User: The target is Arabidopsis thaliana chloroplastic peptide methionine sulfoxide reductase B2: AMGSSAPESVNKPEEEWRAILSPEQFRILRQKGTEYPGTGEYNKVFDDGIYCCAGCGTPLYKSTTKFDSGCGWPAFFDGLPGAITRTPDPDGRRIEITCAACGGHLGHVFKGEGFPTPTDERHCVNSISLKFTPENPTL

The starting antibody Fv, with heavy (HC) and light (LC) chains each numbered sequentially, is: VH: EVQLVQSGAEVKKPGESLKISCKGSGYTFTKSFIGWVRQMPGKGLEWMGIILPSLGLARYSPSFQGQVTISADKSITTAYLQWSSLKASDTAMYYCARKPQNSGEYYWGQGTLVTVSS VL: DIVMTQTPLSSPVTLGQPASISCRSSQSSDHTHDNNYLSWLQQRPGQPPRLLIYDVSKRASGVPDRFSGSGAGTDFTLKISRVEAEDVGVYYCMQTEQGPYTFGGGTKVEIK

The predicted pose of the binder on its target:
Amino acid sequence: AMGSSAPESVNKPEEEWRAILSPEQFRILRQKGTEYPGTGEYNKVFDDGIYCCAGCGTPLYKSTTKFDSGCGWPAFFDGLPGAITRTPDPDGRRIEITCAACGGHLGHVFKGEGFPTPTDERHCVNSISLKFTPENPTL
Amino acid sequence: EVQLVQSGAEVKKPGESLKISCKGSGYTFTKSFIGWVRQMPGKGLEWMGIILPSLGLARYSPSFQGQVTISADKSITTAYLQWSSLKASDTAMYYCARKPQNSGEYYWGQGTLVTVSS
Amino acid sequence: DIVMTQTPLSSPVTLGQPASISCRSSQSSDHTHDNNYLSWLQQRPGQPPRLLIYDVSKRASGVPDRFSGSGAGTDFTLKISRVEAEDVGVYYCMQTEQGPYTFGGGTKVEIK
């Protein structure tokens, strides 16, 4: 890396995203959907590795920032440098987080909830927006 | 079954140090947050702070920052609340509480009565 | 800090009759999200607190269905549909939405 804080952009037409994503991935990553609480693949996963964008493959979160917030979705207290874009929702209540490379919807970030972590942030992320890569993959 | 078992009652004098414990069983210790709560005689509940044992980091309510130390020892599944110099105003019941990993349920220890008097 | 205001302070109730306890938060809109972290605790005389309700309306394991929680925004309610002798104690609401976490002042339920 050249010290850039942002990954390279991954831009595709909506029809191309629809062709490569599953229907549920498309609904969440491109249409800003939310998976049902407690149902996500990664809710209780704490293995060592990297969580990447399920759409474009950009690394987003290290497993070392993952914690169990009790909220029903995977939670991280920090993203990889430049990997996460924050945008206030139109109603001003919550802050959306998206993959900085492709704009895929990840979920929302909350601050000040009192968690004993370095940031006191909760990146509340849909599991289906992520693809986990283990540090020591099984042969 | 989930259990939090606290150390026994303590009678101390002002200026003495004290470390009380909260031992967890029936769950994965490092993945649960452990909080501490004070209840002064005849009064309500006060949040003191919380620790995530996997990181060893604690966060305190402002009125308790610098007044107590919260720590954990993962090897024996135990969280601690510690004073370096007790005051009479520290006389209270102290509870530990664990948030289970599944959605906001809390489990409470039986309490440790600390009495600080001359 | 979020202030949690409970009413009433004392609720003497005839055995078998309903009781209702209110909790109002002082939340700032700048940090407000859904109040999924609102809980109700019961403290029987001489006992530690016990979780009754979490996430506003979900009963904790082993809690009888005569206990119910409801509410939204800044206003929350705990109801006991038919008070039994074992329900005597002090009830607290608790928020864990923002640090520092705070409790209501408590409501004493007693049989008259």

Model: Every structure and binding outcome here comes from computation, not measurement.

User: With that Fv as the template, real talk: is LC Gly99Lys bad news for binding?

Model: Yes, predicted binding suffers. In CDR-L3, glycine makes a backbone hydrogen bond with target Gly112. Lysine trades it for contact with target Gly114, and LC Tyr101 loses its bond to target Glu113. Gains on the HC side don't compensate, suggesting this loop needs glycine's small size or flexibility.

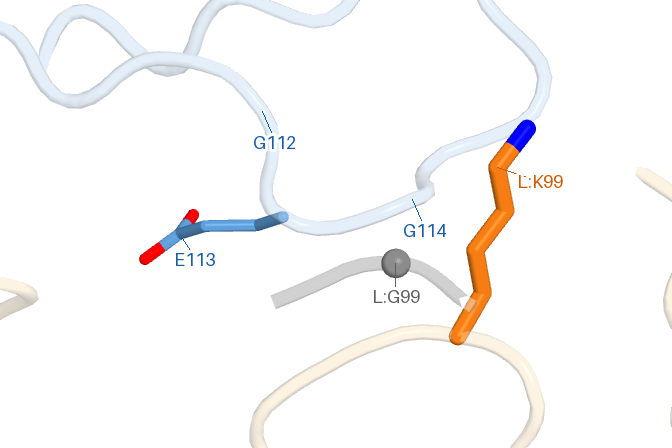
LC Gly99Lys beside target Gly112, Glu113 and Gly114, with the old residue gray, the new orange and the target blue. These views use one predicted model apiece and draw its polar contacts as dashes; the description keeps to bonds found in a majority of the models.

User: Up, down, or flat: binding after LC Gln98Arg?

Model: Flat, as predicted. Glutamine only grazes target Gly112 and Glu113. Arginine hydrogen-bonds to the backbone of target Lys111, without evident benefit, so the template stays.

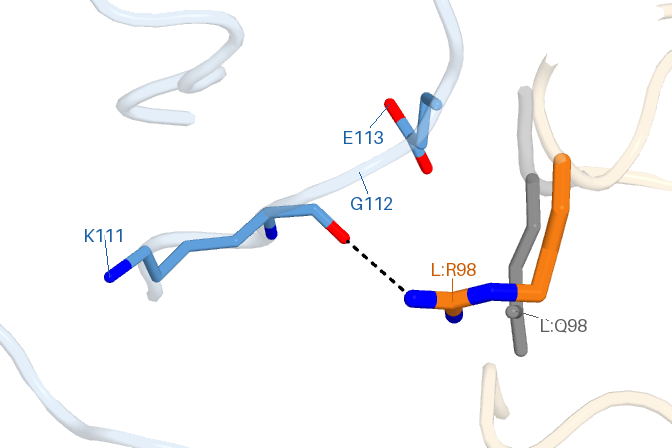
LC Gln98Arg with target Lys111, Gly112 and Glu113.

User: Would HC Phe33Tyr plus LC Gly99Thr bind any differently from the template?

Model: Yes, it is predicted to bind far more weakly. In CDR-H1, Phe33 nestles against target Phe67, Asp68, Phe115 and Pro116, while LC Gly99 bonds to target Gly112. An added hydroxyl or a branched side chain could disturb these fits, but this design has no reliable modelled arrangement, and neither change can be blamed alone.

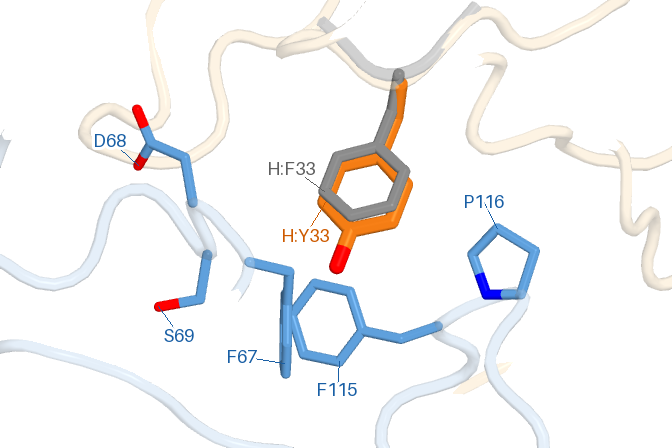
HC Phe33Tyr laid onto the earlier pose, with target Phe67, Asp68, Ser69, Phe115 and Pro116.

User: Is LC His31Gly bad news?

Model: No, the prediction is neutral. This CDR-L1 histidine has no consistent target contact, and glycine only skims target Arg93 and Arg94, so little seems at stake.

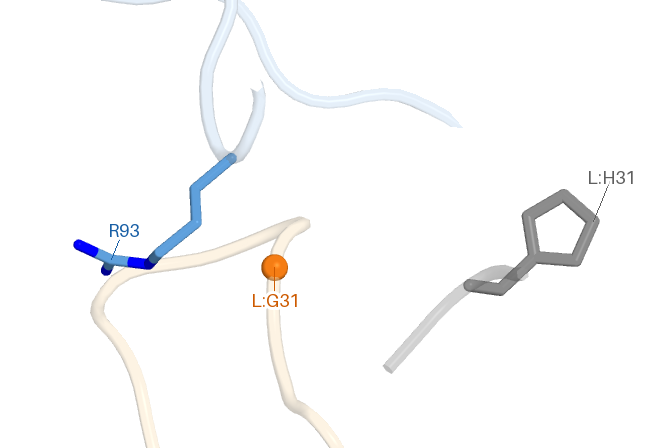
LC His31Gly near target Arg93, with the old binder laid onto the new pose.

User: Up, down, or flat after LC Thr32Tyr?

Model: Predicted binding is flat. Threonine brushes target Arg93, whereas tyrosine rests against target Phe110. Pairing aromatic rings often helps, and the contacts don't explain why it brings nothing here.

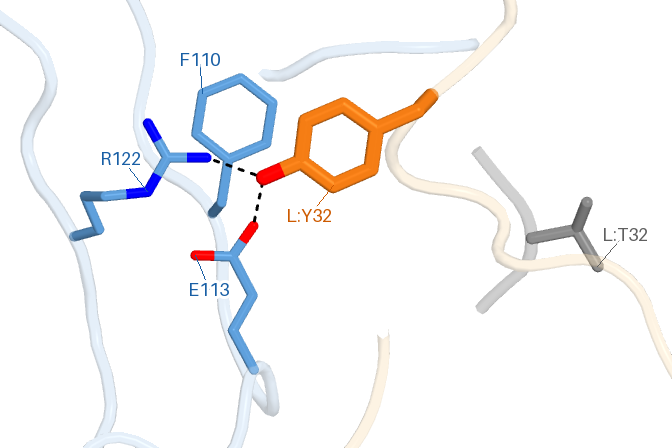
LC Thr32Tyr with target Phe110, Glu113 and Arg122, overlaid in the new pose.

User: Would LC Thr32Pro bind any differently?

Model: No, essentially no differently in the model. The faint contact with target Arg93 disappears. With both tyrosine and proline tolerated, this position appears to contribute little.

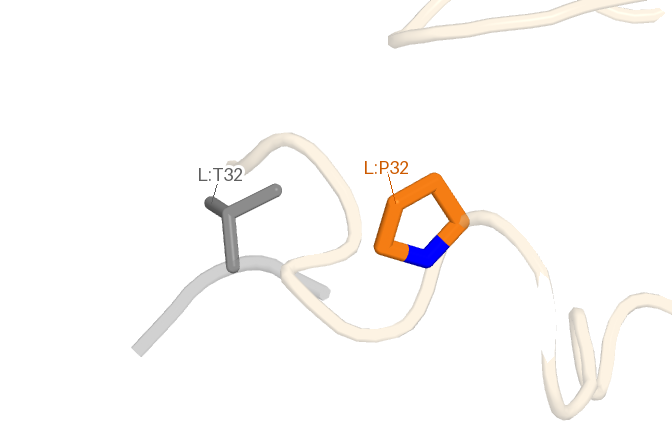
LC Thr32Pro overlaid in the new pose, with no target residue close enough to draw.

User: Real talk, does LC Tyr101His hurt?

Model: No, the computed effect is neutral. Tyrosine lies against target Glu113 and Gly114 and hydrogen-bonds to their backbones. Histidine keeps just the Glu113 bond. Meanwhile, target Asp68 loses contact with HC Gln101 but gains a salt bridge with HC Arg98, which may offset the losses. The starting design remains the template.

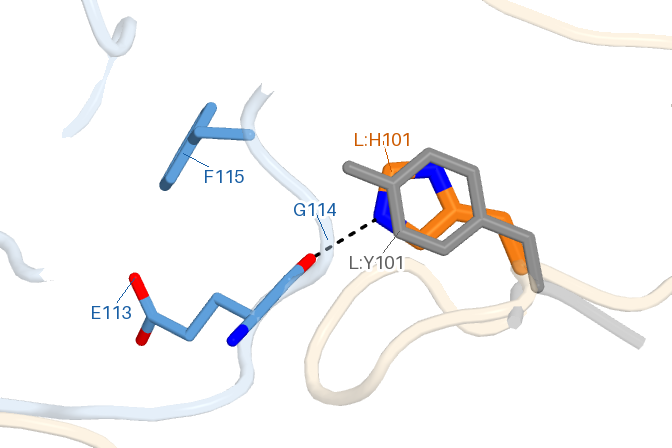
LC Tyr101His with target Glu113, Gly114 and Phe115.

User: Up, down, or flat: binding after HC Ser103Pro?

Model: Up, in the prediction. This CDR-H3 serine hardly reaches target Gly70, while proline settles against target Gly72. Its ring may suit the exposed backbone of this glycine-rich loop, and may also stiffen CDR-H3. This design becomes the template.

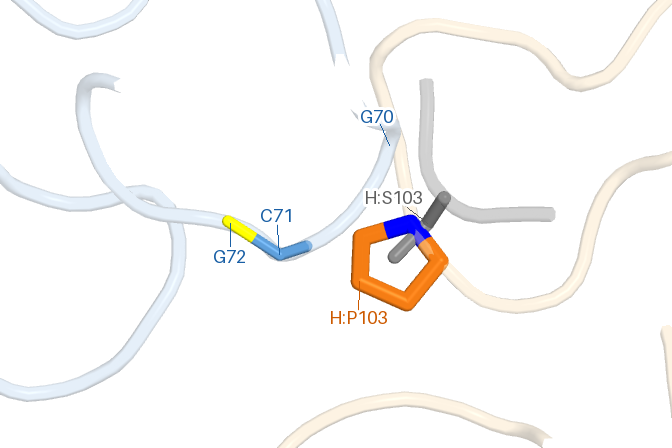
HC Ser103Pro with target Gly70, Cys71 and Gly72.

User: Would LC Asn35Tyr bind any differently from that template?

Model: No, predicted binding is about the same. Asparagine in CDR-L1 grazes target Cys71, and the larger tyrosine still only skims Gly70 and Cys71. HC Leu57 gains contact with target Pro116, but the change is not kept.

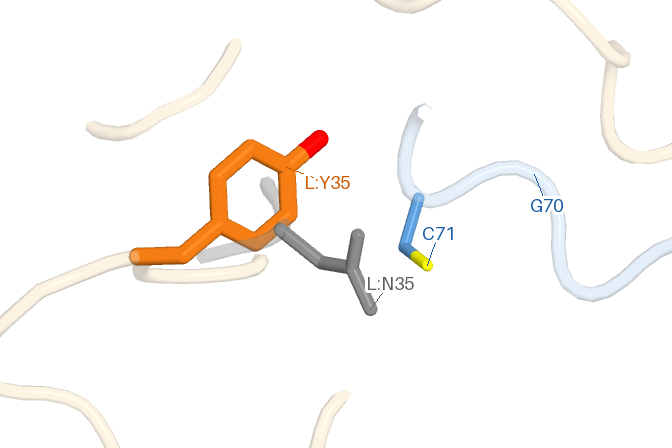
LC Asn35Tyr with target Gly70 and Cys71, overlaid in the new pose.

User: Is HC Leu52Thr with LC Asp34Trp bad news?

Model: Yes, modelled binding suffers. In CDR-H2, threonine turns leucine's glancing contacts into packing and a hydrogen bond at target Pro116. Tryptophan leans on target Trp73, as aspartate does. Despite further gains nearby, HC Lys31 loses its backbone bond with target Asp68, HC Leu55 leaves target Thr117, and HC Arg59 leaves target Gly114. The pair may shift the overall fit, though their effects can't be separated. Neither is kept.

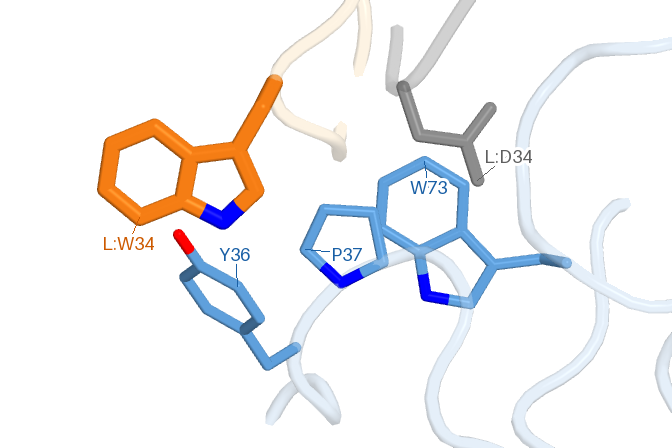
LC Asp34Trp with target Tyr36, Pro37 and Trp73, overlaid in the new pose.

User: Up, down, or flat after HC Pro100Asn plus HC Gln101Ser?

Model: Predicted binding goes up. Asparagine, like proline, only brushes target Asp68 and Gly70. Serine exchanges glutamine's packing and hydrogen bonds at target Asp68 for a backbone bond with target Gly72, and HC Leu57 picks up target Pro116. CDR-H3 may sit more comfortably, but neither change earns the credit alone. Both enter the template.

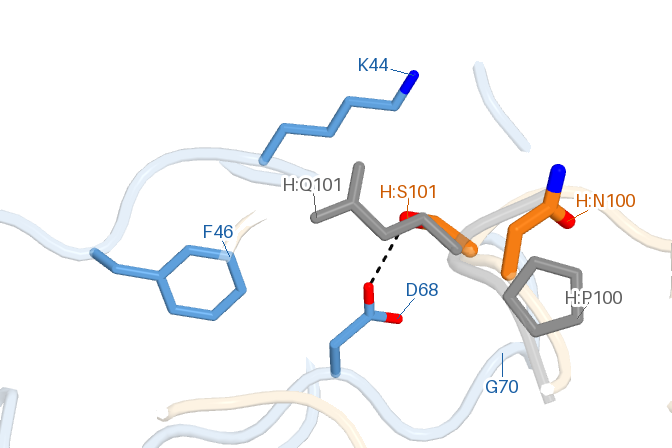
HC Pro100Asn and Gln101Ser with target Lys44, Phe46, Asp68 and Gly70.

User: Would LC Gln98Lys make any difference to binding?

Model: No, essentially none is predicted. Lysine, like glutamine, stays at the fringe of target Gly112 and Glu113. As with arginine, a positive charge here seems to offer nothing.

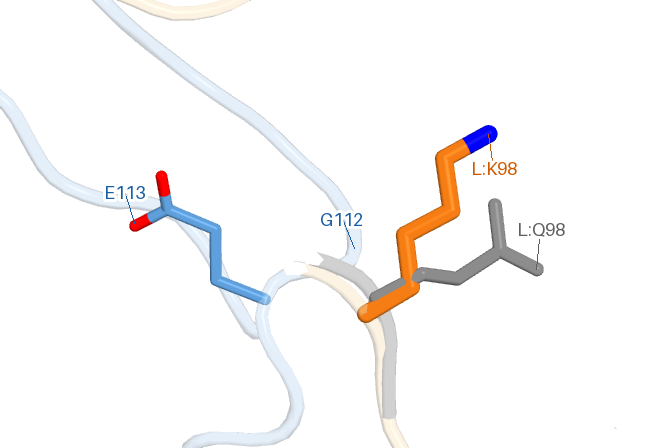
LC Gln98Lys with target Gly112 and Glu113.

User: Real talk, is HC Asn102Val bad news?

Model: No, it's neutral news from the model. Polar asparagine and nonpolar valine both scarcely reach target Lys44, which probably explains the indifference. The template stays.

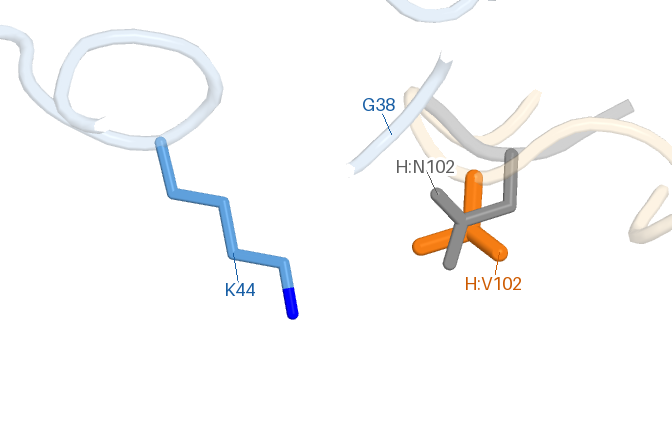
HC Asn102Val with target Gly38 and Lys44.

User: Up, down, or flat: binding after LC Asn35Leu?

Model: Down, by prediction. In the current template, asparagine hydrogen-bonds to the backbone of target Cys71. Leucine's side chain cannot, and it finds no lasting contact. Salt bridges from HC Arg98 to target Asp68 and LC Asp34 to target Arg94 also vanish, despite new hydrogen bonds elsewhere. Tyrosine may be tolerated because its earlier template has no such Cys71 bond to lose. Asparagine stays.

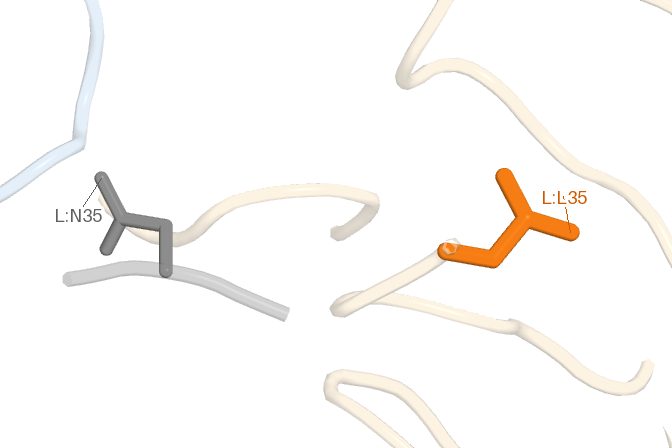
LC Asn35Leu overlaid in the new pose, with no target residue close enough to draw.

User: Would HC Asn100Gly bind any differently from the template?

Model: Yes, it is expected to bind more strongly, and it is kept. Asparagine brushes target Asp68 and Gly70, and glycine only Gly70, so these contacts don't explain the gain. Glycine may allow a more favorable loop shape.

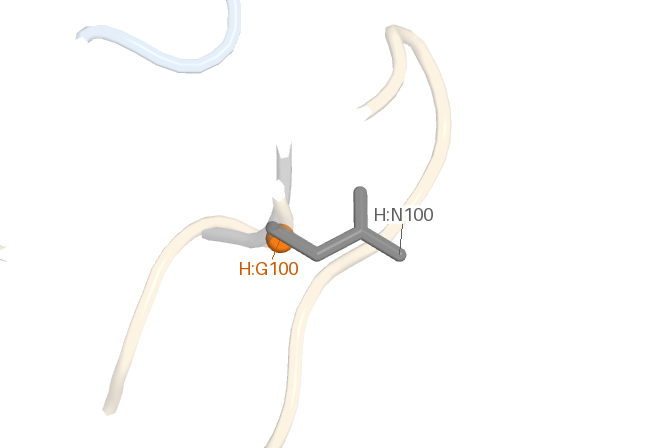
HC Asn100Gly, with no target residue close enough to draw.

User: Which design comes out best overall?

Model: The one carrying HC Pro100Gly, Gln101Ser and Ser103Pro, all in CDR-H3. It has a confidently modelled interface and is predicted to bind far better than the start.

Its sequence is: VH: EVQLVQSGAEVKKPGESLKISCKGSGYTFTKSFIGWVRQMPGKGLEWMGIILPSLGLARYSPSFQGQVTISADKSITTAYLQWSSLKASDTAMYYCARKGSNPGEYYWGQGTLVTVSS VL: DIVMTQTPLSSPVTLGQPASISCRSSQSSDHTHDNNYLSWLQQRPGQPPRLLIYDVSKRASGVPDRFSGSGAGTDFTLKISRVEAEDVGVYYCMQTEQGPYTFGGGTKVEIK

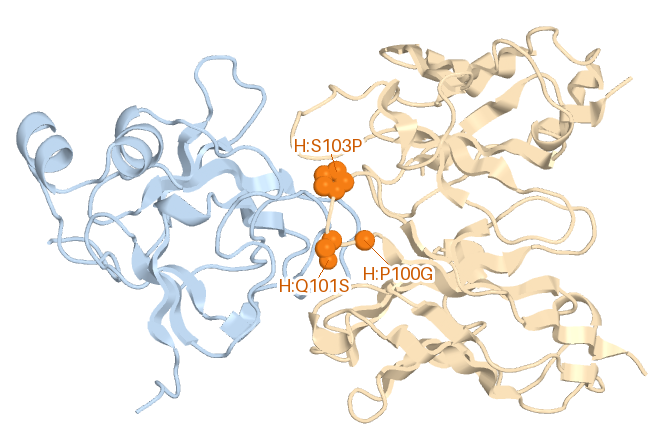
The final complex, with the target pale blue, the binder pale orange and side chains that differ from the start as orange spheres.

User: What does this target want from a binder?

Model: The predictions favor a design with a hydrophobic core. Aromatic HC Phe33 and aliphatic HC Ile50, Leu55 and Leu57 cover target Phe67, Phe77 and Phe115 through Pro118, while HC Thr28 and Lys31 meet target Phe46. Complementary charges surround it: HC Arg59 with target Asp120, HC Arg98 with target Asp68, and LC Asp34 with target Arg94. These roles come from the modelled structure, since none of those positions is changed alone.

Against the target's Asp68 to Gly72 loop, the predictions favor compact CDR-H3 residues: glycine at HC 100, serine at HC 101 and proline at HC 103. In the best design, that serine hydrogen-bonds to target Asp68 and the proline rests on target Cys71. They also favor keeping LC Gly99 for its backbone bond to target Gly112, and a hydrogen-bonding ring, tyrosine or histidine, at LC 101.

They disfavor larger residues at LC 99, leucine at LC 35, and the pairs HC Phe33Tyr with LC Gly99Thr and HC Leu52Thr with LC Asp34Trp. The changes tried at LC 31, 32 and 98 and HC 102 leave predicted binding about level, even when they add a contact.